User: The target is a thioredoxin domain-containing protein from Pseudomonas, possibly just one domain of it: MSVITIDDETFTVEVHQSKIPVVLAFISDNKASGRMKDVLDELAQDLGGKVKVAQKKFEATGMLEKNYDVQSAPTTLLIQTETVVGQYSSDWFKNKIESSLNL

My starting antibody Fv is: VH: EVQLVESGAEVKKPGASVKVSCKASGYTFTNHFIHWVRQAPGQRLEWMGWILPYNGDTKYSQKFQDRVTITRDTSASTAYMELSSLRSEDTAIYYCARGLPPNVISLNGRSLGDFHYWGQGTLVTVSS VL: QSALTQPASVSGSPGQSITISCTGTSSDVGNLDYVSWFQQHPGKAPKLMLYDVSNRPSGVSSRFSGSKSGNTASLTISGLQAEDEADYYCSSEASDNGYVFGGGTKLTVL

Predicted structure:
């Protein structure tokens, strides 16, 4: 499995409509982003089929950056596409998503 | 740019209701909780409740749960807060604020900010 | 009475550092892992200065820092400036998925 590149136009199909969790990294040309891309390549190889691994070029004025309050690169998110049920809290969602990925 | 724009000031009599709107722009409205917070003159901030616009789920402060109703219109990217059976102590500025996304966490140690964007506030005056 | 207690006021001189505390007084707010801090000037909406104890949103000066120990969170402002004079509020998520604000602290710059 390989890392896919997305933008504001492909996000809905590749991320929102994904039937498995998505690891999405916002990337720029700095060294930390280069290291993150290496980590993403390993995740895609090791966890293919359990997660979709994606990257997007960081744009401070981008719609996705605004939607997820992404202020810098690299920033890596875990996005769960399941229907949300029950109580809502930062801890509840964090635990549910991390459990889905055994983090 | 992310913006929350609230409806204009209101003057109400005791026993009436008020409905304040909060129009969101610059992001996908259904992706974030929306909080309502009030502040009486010279008083502290009081959390009233939140809504998740994606599905309409709400949580209310115990203090307000019998009188507050929070709703949304996803086609208008707008949340609403209605407070009924108004009293003089309900005179306050009512704010909306953008909360966290419900289905996202940061994996590289960077967290997402709650209450990062606020509306300008709506003054509701309750007097006879 | 709030589950988060702040001093009513603090003061400092330009260039000094000051610290504002926020203490949990109920098990409902736990150990304050998700404390936020807000600055509010008169007539303005609150501005988020710190979240998750110590994280600064983009555009917030590094003079603002946060920490916690046990059930007390702290906001520290170094290099105090006249424009720092404002009201400061802490907030936390409660165990029932609601939210709580502290009573606020008025900072005066002398």
């Amino acid at each position: 499995m390989s890392v896919i590149t997305i933008d504001d136009e492909t996000f809905t199909v590749e991320v929102h409509q994904s039937k498995i969790p998505v690891v999405l990294a916002f990337i720029s040309d700095n060294k930390a982003s280069g290291r993150m891309k290496d980590v993403l390549d390993e995740l895609a190889q090791d966890l293919g089929g359990k997660v979709k691994v994606a990257q997007k070029k960081f744009e401070a004025t981008g719609m996705l950056e605004k939607n997820y309050d992404v202020q810098s690169a690299p920033t890596t998110l875990l996005i769960q596409t399941e229907t949300v049920v029950g109580q809502y809290s930062s801890d509840w969602f964090k635990n549910k998503i991390e459990s889905s990925l055994n983090l | 740019e992310v913006q929350l724009v609230e409806s204009g000031a209101e003057v109400k009599k005791p026993g009436a209701s008020v409905k304040v709107s909060c129009k969101a722009s610059g992001y996908t409205f259904t992706n974030h909780f929306i909080h309502w917070v009030r502040q009486a003159p010279g008083q502290r901030l009081e959390w009233m409740g939140w809504i998740l616009p994606y599905n309409g789920d709400t949580k209310y402060s115990q203090k307000f749960q019998d009188r507050v109703t929070i709703t949304r219109d996803t086609s208008a990217s707008t949340a609403y807060m209605e407070l009924s059976s108004l009293r003089s102590e309900d005179t306050a500025i009512y704010y909306c604020a953008r909360g966290l996304p419900p289905n996202v966490i940061s994996l590289n140690g960077r967290s997402l900010g709650d209450f990062h964007y606020w509306g300008q506030g709506t003054l509701v005056t309750v007097s006879s | 009475q709030s589950a988060l207690t702040q001093p009513a006021s603090v003061s400092g001189s330009p260039g000094q550092s000051i610290t504002i505390s926020c203490t949990g007084t109920s098990s409902d707010v736990g150990n304050l892992d998700y404390v936020s801090w807000f600055q509010q000037h008169p007539g303005k909406a609150p501005k988020l200065m710190l979240y998750d104890v110590s994280n600064r949103p983009s555009g917030v000066s590094s003079r603002f820092s946060g920490s916690k120990s046990g059930n007390t969170a702290s906001l520290t402002i170094s290099g105090l400036q006249a424009e720092d004079e404002a009201d400061y509020y802490c907030s936390s998520e409660a165990s029932d998925n609601g939210y709580v604000f502290g009573g606020g602290t008025k900072l005066t710059v002398l």

Where does it sit?

Advisor: Every structure and binding verdict here comes from computation, not experiment. Numbering runs sequentially along each chain.

The site includes the target's helical Lys66, Asn67 and Tyr68, the loop after them, and a strand from Thr75 to Ile79, with helical Phe93 and Ile97 nearby. VH CDR-H1 meets Asn67, CDR-H3 runs along the strand, and CDR-H2 touches Tyr88. VL contacts the target's Gln71, Ser89 and Asp91. This design is the initial baseline.

User: Would VH Asn103Gln be preferred over the baseline for engaging the target?

Advisor: No, the baseline is predicted to bind better. Asn103, in CDR-H3, rests against the target's Gln80 and hydrogen-bonds to its backbone through both main chain and side chain. Glutamine keeps the amide but holds it one carbon farther out, which may spoil that fit. The mutant has no reliable pose to confirm this.

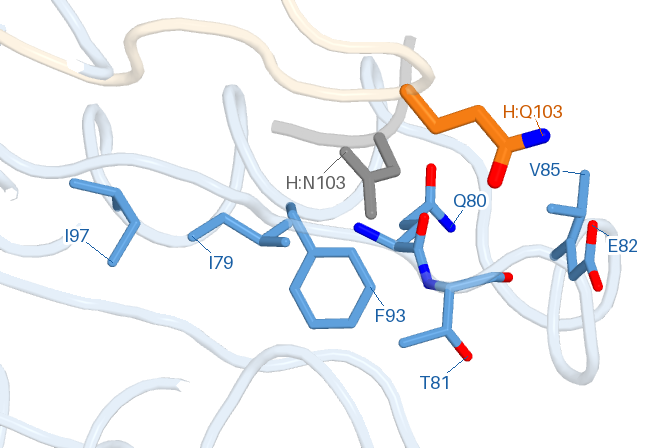
VH Asn103Gln near the target's Gln80, Thr81 and Glu82, with the old side chain gray, the new one orange and target residues blue. Only one of the repeated predictions is pictured each time, with dashes for its possible hydrogen bonds; only those that persist from model to model count as bonds in the text.

User: Could VH Val104Asp give a tighter hold?

Advisor: No, the predicted hold is far looser. Val104 nestles against the target's Tyr68, Leu77 and Ile79. The mutant cannot be placed with confidence, but burying a carboxylate in that hydrophobic patch would probably cost much of its hydration with little in return.

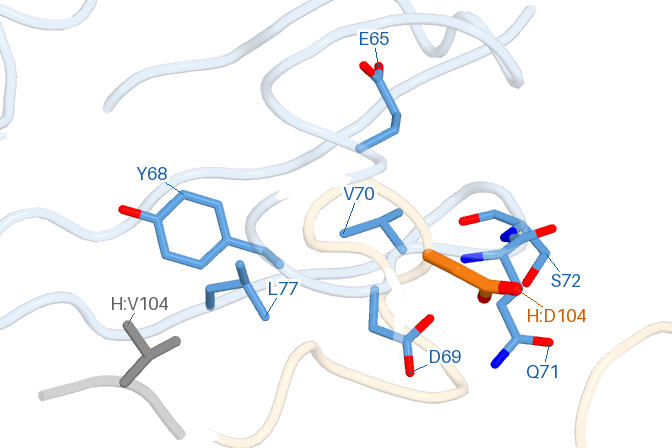
VH Val104Asp, laid onto the baseline's pose, near the target's Tyr68, Asp69 and Leu77.

User: Would ordering VH Asp57Ile give me a better binder than I have now?

Advisor: Yes, a better one by prediction, so it becomes the baseline. Asp57, in CDR-H2, hydrogen-bonds to the target's Tyr88 and leans on it, whereas Ile57 has no lasting target contact. Elsewhere, VH Asn108 gains packing against the target's Met36. The contacts at 57 don't explain the gain; the Fv may simply settle differently.

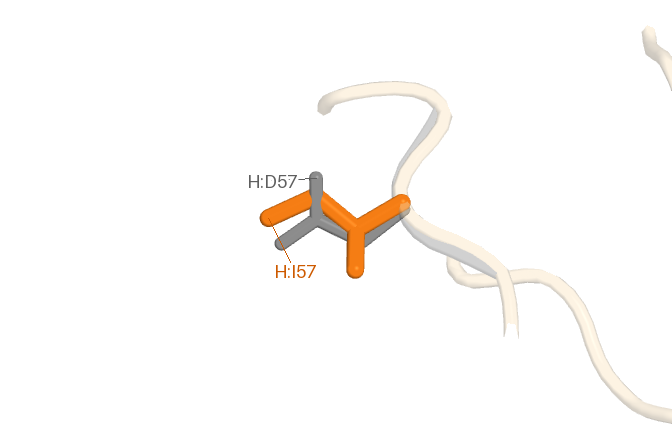
VH Asp57Ile, with the old binder laid onto the new pose and no target residue close enough to draw.

User: Is the VH Tyr27Leu mutant worse at binding than the baseline?

Advisor: Yes, it is predicted to be far worse. In the baseline, Tyr27 of CDR-H1 lies against the target's Lys66, while leucine only grazes Met63 and Asn67. VL Ser58 also loses its packing on the target's Gln71, and new packing by VH Asn103 on Gln80 and VH Leu112 on Leu77 does not compensate. A broad ring probably supports the lysine's long chain better than leucine can.

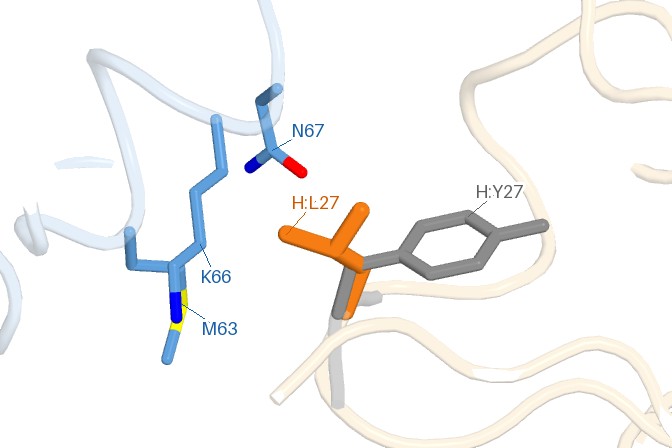
VH Tyr27Leu, with the old binder laid onto the new pose, beside the target's Met63, Lys66 and Asn67.

User: Describe the change in predicted affinity from VH Leu107Trp.

Advisor: Predicted affinity falls sharply. Leu107, in CDR-H3, sits between the target's strand and helix, touching Thr76, Leu77, Leu78, Phe93 and Ile97. Tryptophan keeps the backbone hydrogen bond to Thr76 but packs on Ile97, Leu101 and Leu103, away from the strand. VH Asn108 loses its contacts with Met36 and Thr76, and VH Leu112 its packing on Tyr68. The indole seems too bulky for leucine's pocket.

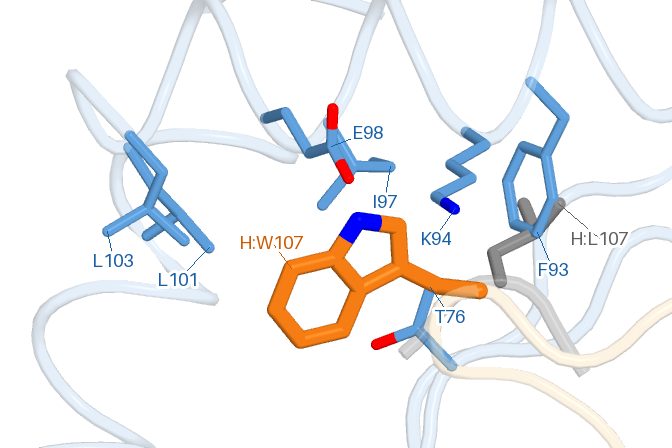
VH Leu107Trp among the target's Thr76, Phe93, Ile97, Leu101 and Leu103.

User: What would you expect VH Pro101Lys with VH Gly113Arg to do to binding strength?

Advisor: Probably weaken it greatly. Both are in CDR-H3, where Pro101 rests on the target's Tyr68 and Gly113 just brushes Asp69. No dependable pose emerges for the mutant. Replacing rigid proline and flexible glycine with long cationic residues could reshape the loop, though neither swap can be blamed individually.

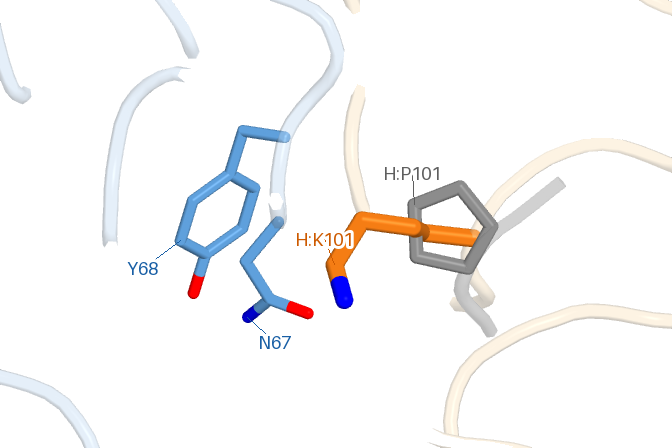
VH Pro101Lys beside the target's Asn67 and Tyr68.

User: Would VH Thr28Ile with VH Val104Gln be preferred over the baseline?

Advisor: No, the baseline is predicted to bind far better. Thr28, in CDR-H1, hydrogen-bonds to the target's Asn67 through backbone and side chain, and isoleucine lacks the hydroxyl. Glutamine at 104 would bring a polar group to the Tyr68, Leu77 and Ile79 patch, as aspartate does. Either could hurt, but the mutant's placement is uncertain and the effects cannot be separated.

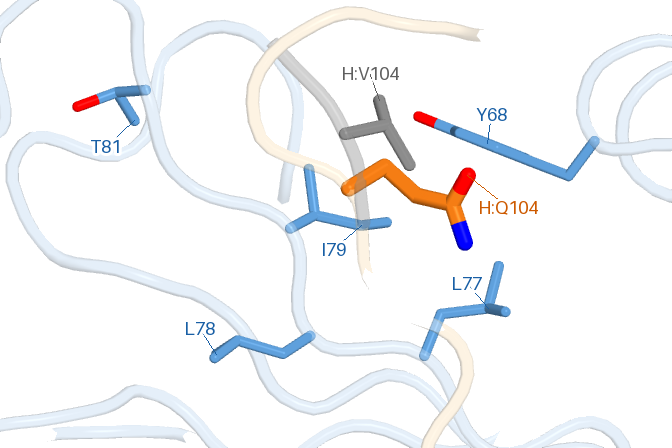
VH Val104Gln near the target's Tyr68, Leu77 and Ile79.

User: Could VH Arg98Tyr with VL Pro57Ile tighten the hold?

Advisor: No, the modelled hold is much looser, with no trustworthy pose. Arg98, at the base of CDR-H3, hydrogen-bonds to the backbone of the target's Lys66, while Pro57 in CDR-L2 only skims Gln71. Losing the guanidinium is a plausible cause, but the proline swap may contribute.

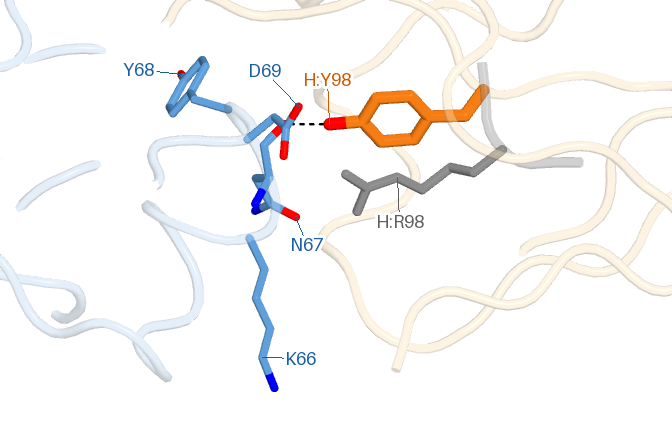
VH Arg98Tyr near the target's Lys66, Asn67, Tyr68 and Asp69.

User: Would ordering VH Arg98Lys with VH Leu107Ala give me a better binder?

Advisor: No, the prediction is a far worse binder, again without a settled pose. Lysine keeps the charge but may not reproduce arginine's bond to the target's Lys66 backbone. Alanine would leave the pocket by the target's Leu78, Phe93 and Ile97 mostly empty. How the loss divides between them is unknown.

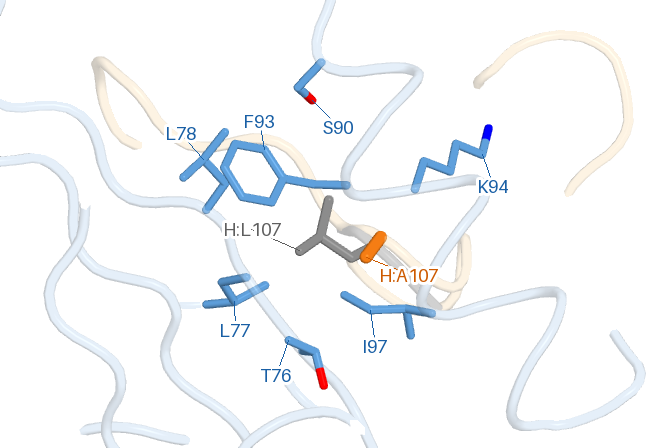
VH Leu107Ala near the target's Thr76, Leu78, Phe93 and Ile97.

User: Is VH Leu107Ile worse at binding than the baseline?

Advisor: Yes, it is computed to be worse. Isoleucine keeps leucine's packing partners and the backbone bond to the target's Thr76, and also reaches Lys94. VH Asn103 gains contacts with Gln80, and VH Asn108 now bonds to Thr76 through its backbone instead of its side chain. These contacts don't account for the drop. Branching closer to the backbone may fit the pocket less comfortably.

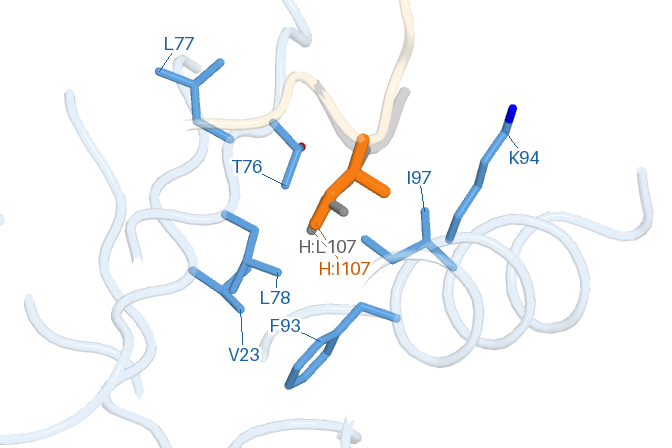
VH Leu107Ile among the target's Thr76, Leu77, Leu78, Phe93, Lys94 and Ile97.

User: How does predicted affinity change with VH Asn31Gln and VL Pro57His together?

Advisor: It falls. Both positions are peripheral. VH 31 goes from brushing the target's His16 and Asn67 to brushing His16 and Tyr68, and VL His57 skims Asp69 as well as Gln71.

Elsewhere, VH Trp50 and Ile57 pick up the target's Val85, and VH Pro102 picks up Thr83. However, VH Asn108 loses Met36, VH Leu112 loses its packing on Tyr68, and VL Ser58 loses its backbone bond to Gln71. That suggests an unfavorable shift in seating, which cannot be pinned on either swap.

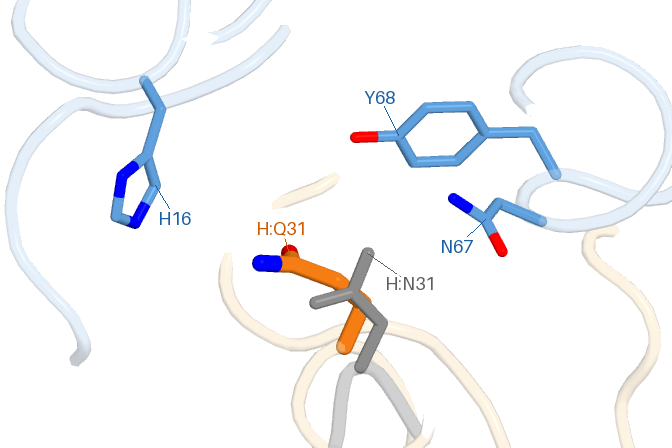
VH Asn31Gln beside the target's His16, Asn67 and Tyr68.

User: What would you expect VH Ser106Val to do to binding strength, if anything?

Advisor: Probably strengthen it, and this mutant becomes the baseline. Ser106, in CDR-H3, makes only glancing contact with the target's Thr76, Leu77 and Lys94, whereas valine packs against Leu77. VH Asn108 switches to a backbone-to-backbone bond with Thr76 and gains Ile97, and VH Gly113 bonds to Asp69, although VL Ser58 loses packing on Gln71. Valine is compact, hydrophobic and favors extended backbones, which likely suits pairing with the target's strand.

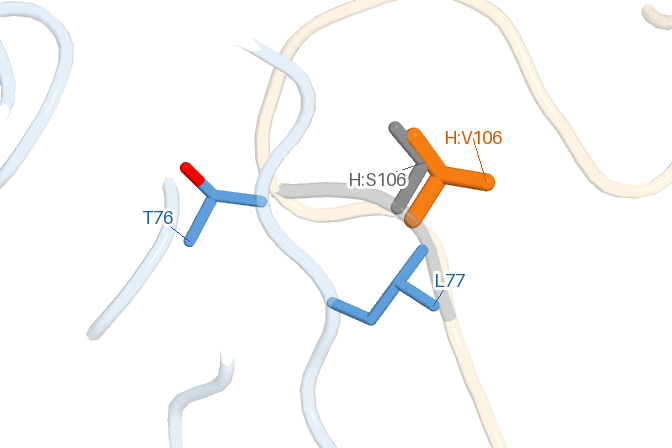
VH Ser106Val next to the target's Thr76 and Leu77.

User: Would VH His32Asn with VH Ile105Thr be preferred over the baseline?

Advisor: Yes, it is predicted to bind better, and both swaps are carried forward. In CDR-H1, Asn32 keeps histidine's hydrogen bond to the backbone of the target's Asn67 but not its packing there. In CDR-H3, Thr105 keeps the backbone bond to Leu78 and the contact with Ser90, giving up Thr81.

VH Tyr27 gains packing on Lys66, VH Asn31 packs on Asn67, and VL Ser58 gains a hydrogen bond to Gln71, while VH Asn103 loses Thr81 and Glu82. Smaller side chains may let their neighbors settle closer, but the credit belongs to the pair.

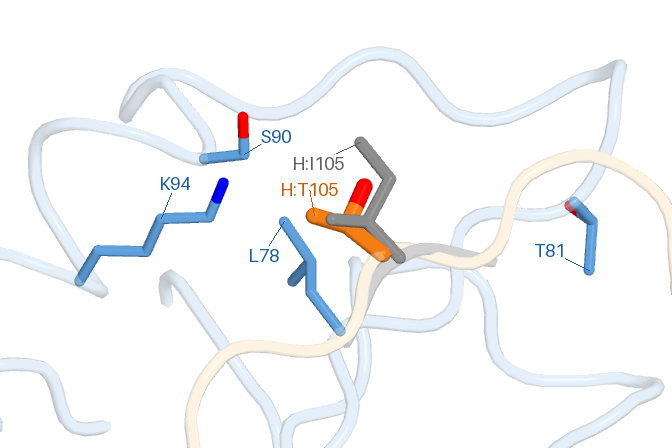
VH Ile105Thr near the target's Leu78, Thr81, Ser90 and Lys94.

User: Could VH Val106Phe give a tighter hold?

Advisor: No, a looser one is predicted. Phenylalanine packs on the target's Thr75 instead of Leu77. VH Arg110 loses its backbone bond to Thr75, VH Ser111 leaves Val70, and VH Leu112 loses its backbone bond to Tyr68 while gaining contact with Asp69. The ring probably crowds the returning side of CDR-H3, so valine's advantage over serine seems to depend on size as well as hydrophobicity.

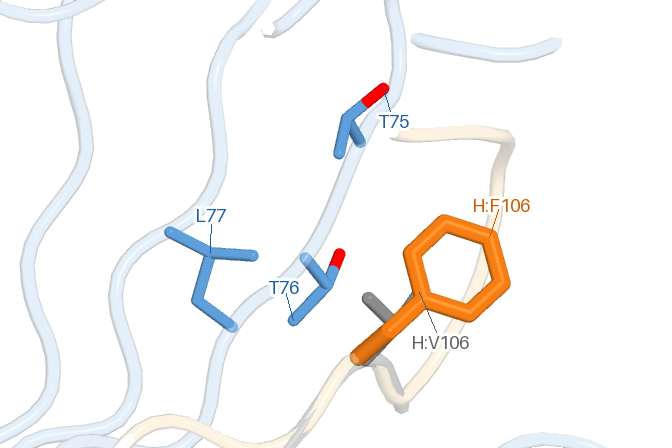
VH Val106Phe beside the target's Thr75, Thr76 and Leu77.

User: Which design is best overall?

Advisor: The one with VH His32Asn, Asp57Ile, Ile105Thr and Ser106Val, which has a confidently modelled interface and is predicted to bind far better than the start: VH: EVQLVESGAEVKKPGASVKVSCKASGYTFTNNFIHWVRQAPGQRLEWMGWILPYNGITKYSQKFQDRVTITRDTSASTAYMELSSLRSEDTAIYYCARGLPPNVTVLNGRSLGDFHYWGQGTLVTVSS VL: QSALTQPASVSGSPGQSITISCTGTSSDVGNLDYVSWFQQHPGKAPKLMLYDVSNRPSGVSSRFSGSKSGNTASLTISGLQAEDEADYYCSSEASDNGYVFGGGTKLTVL

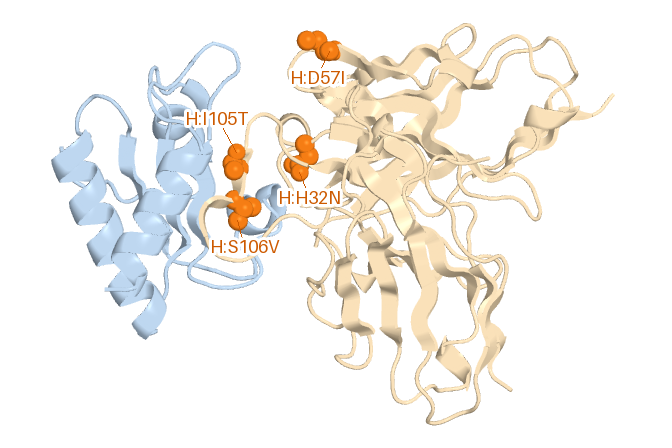
The final complex, with the target pale blue, the binder pale orange and side chains that differ from the start as orange spheres.

User: What does this target want from a binder?

Advisor: The predictions favor a CDR-H3 that pairs with the target's strand, with backbone bonds from VH 103, 105, 107 and 108 to Gln80, Leu78 and Thr76. They favor asparagine at VH 103, valine at 104 against Tyr68, Leu77 and Ile79, valine at 106 against Leu77, and leucine at 107 in the pocket by Phe93 and Ile97.

At the target's Lys66 and Asn67, they favor an aromatic ring at VH 27. Hydrogen bonders at VH 28, 32 and 98 also look useful, though these positions are changed only in pairs, as are VH 101, 105 and 113. The starting contact between VH Asp57 and the target's Tyr88 appears dispensable.

The predictions argue against charge, and probably polarity, at VH 104, bulky rings at 106 or 107, and two long cationic residues at 101 and 113. Even conservative swaps at VH 103 and 107 lower predicted affinity, so shape seems to matter as much as chemistry.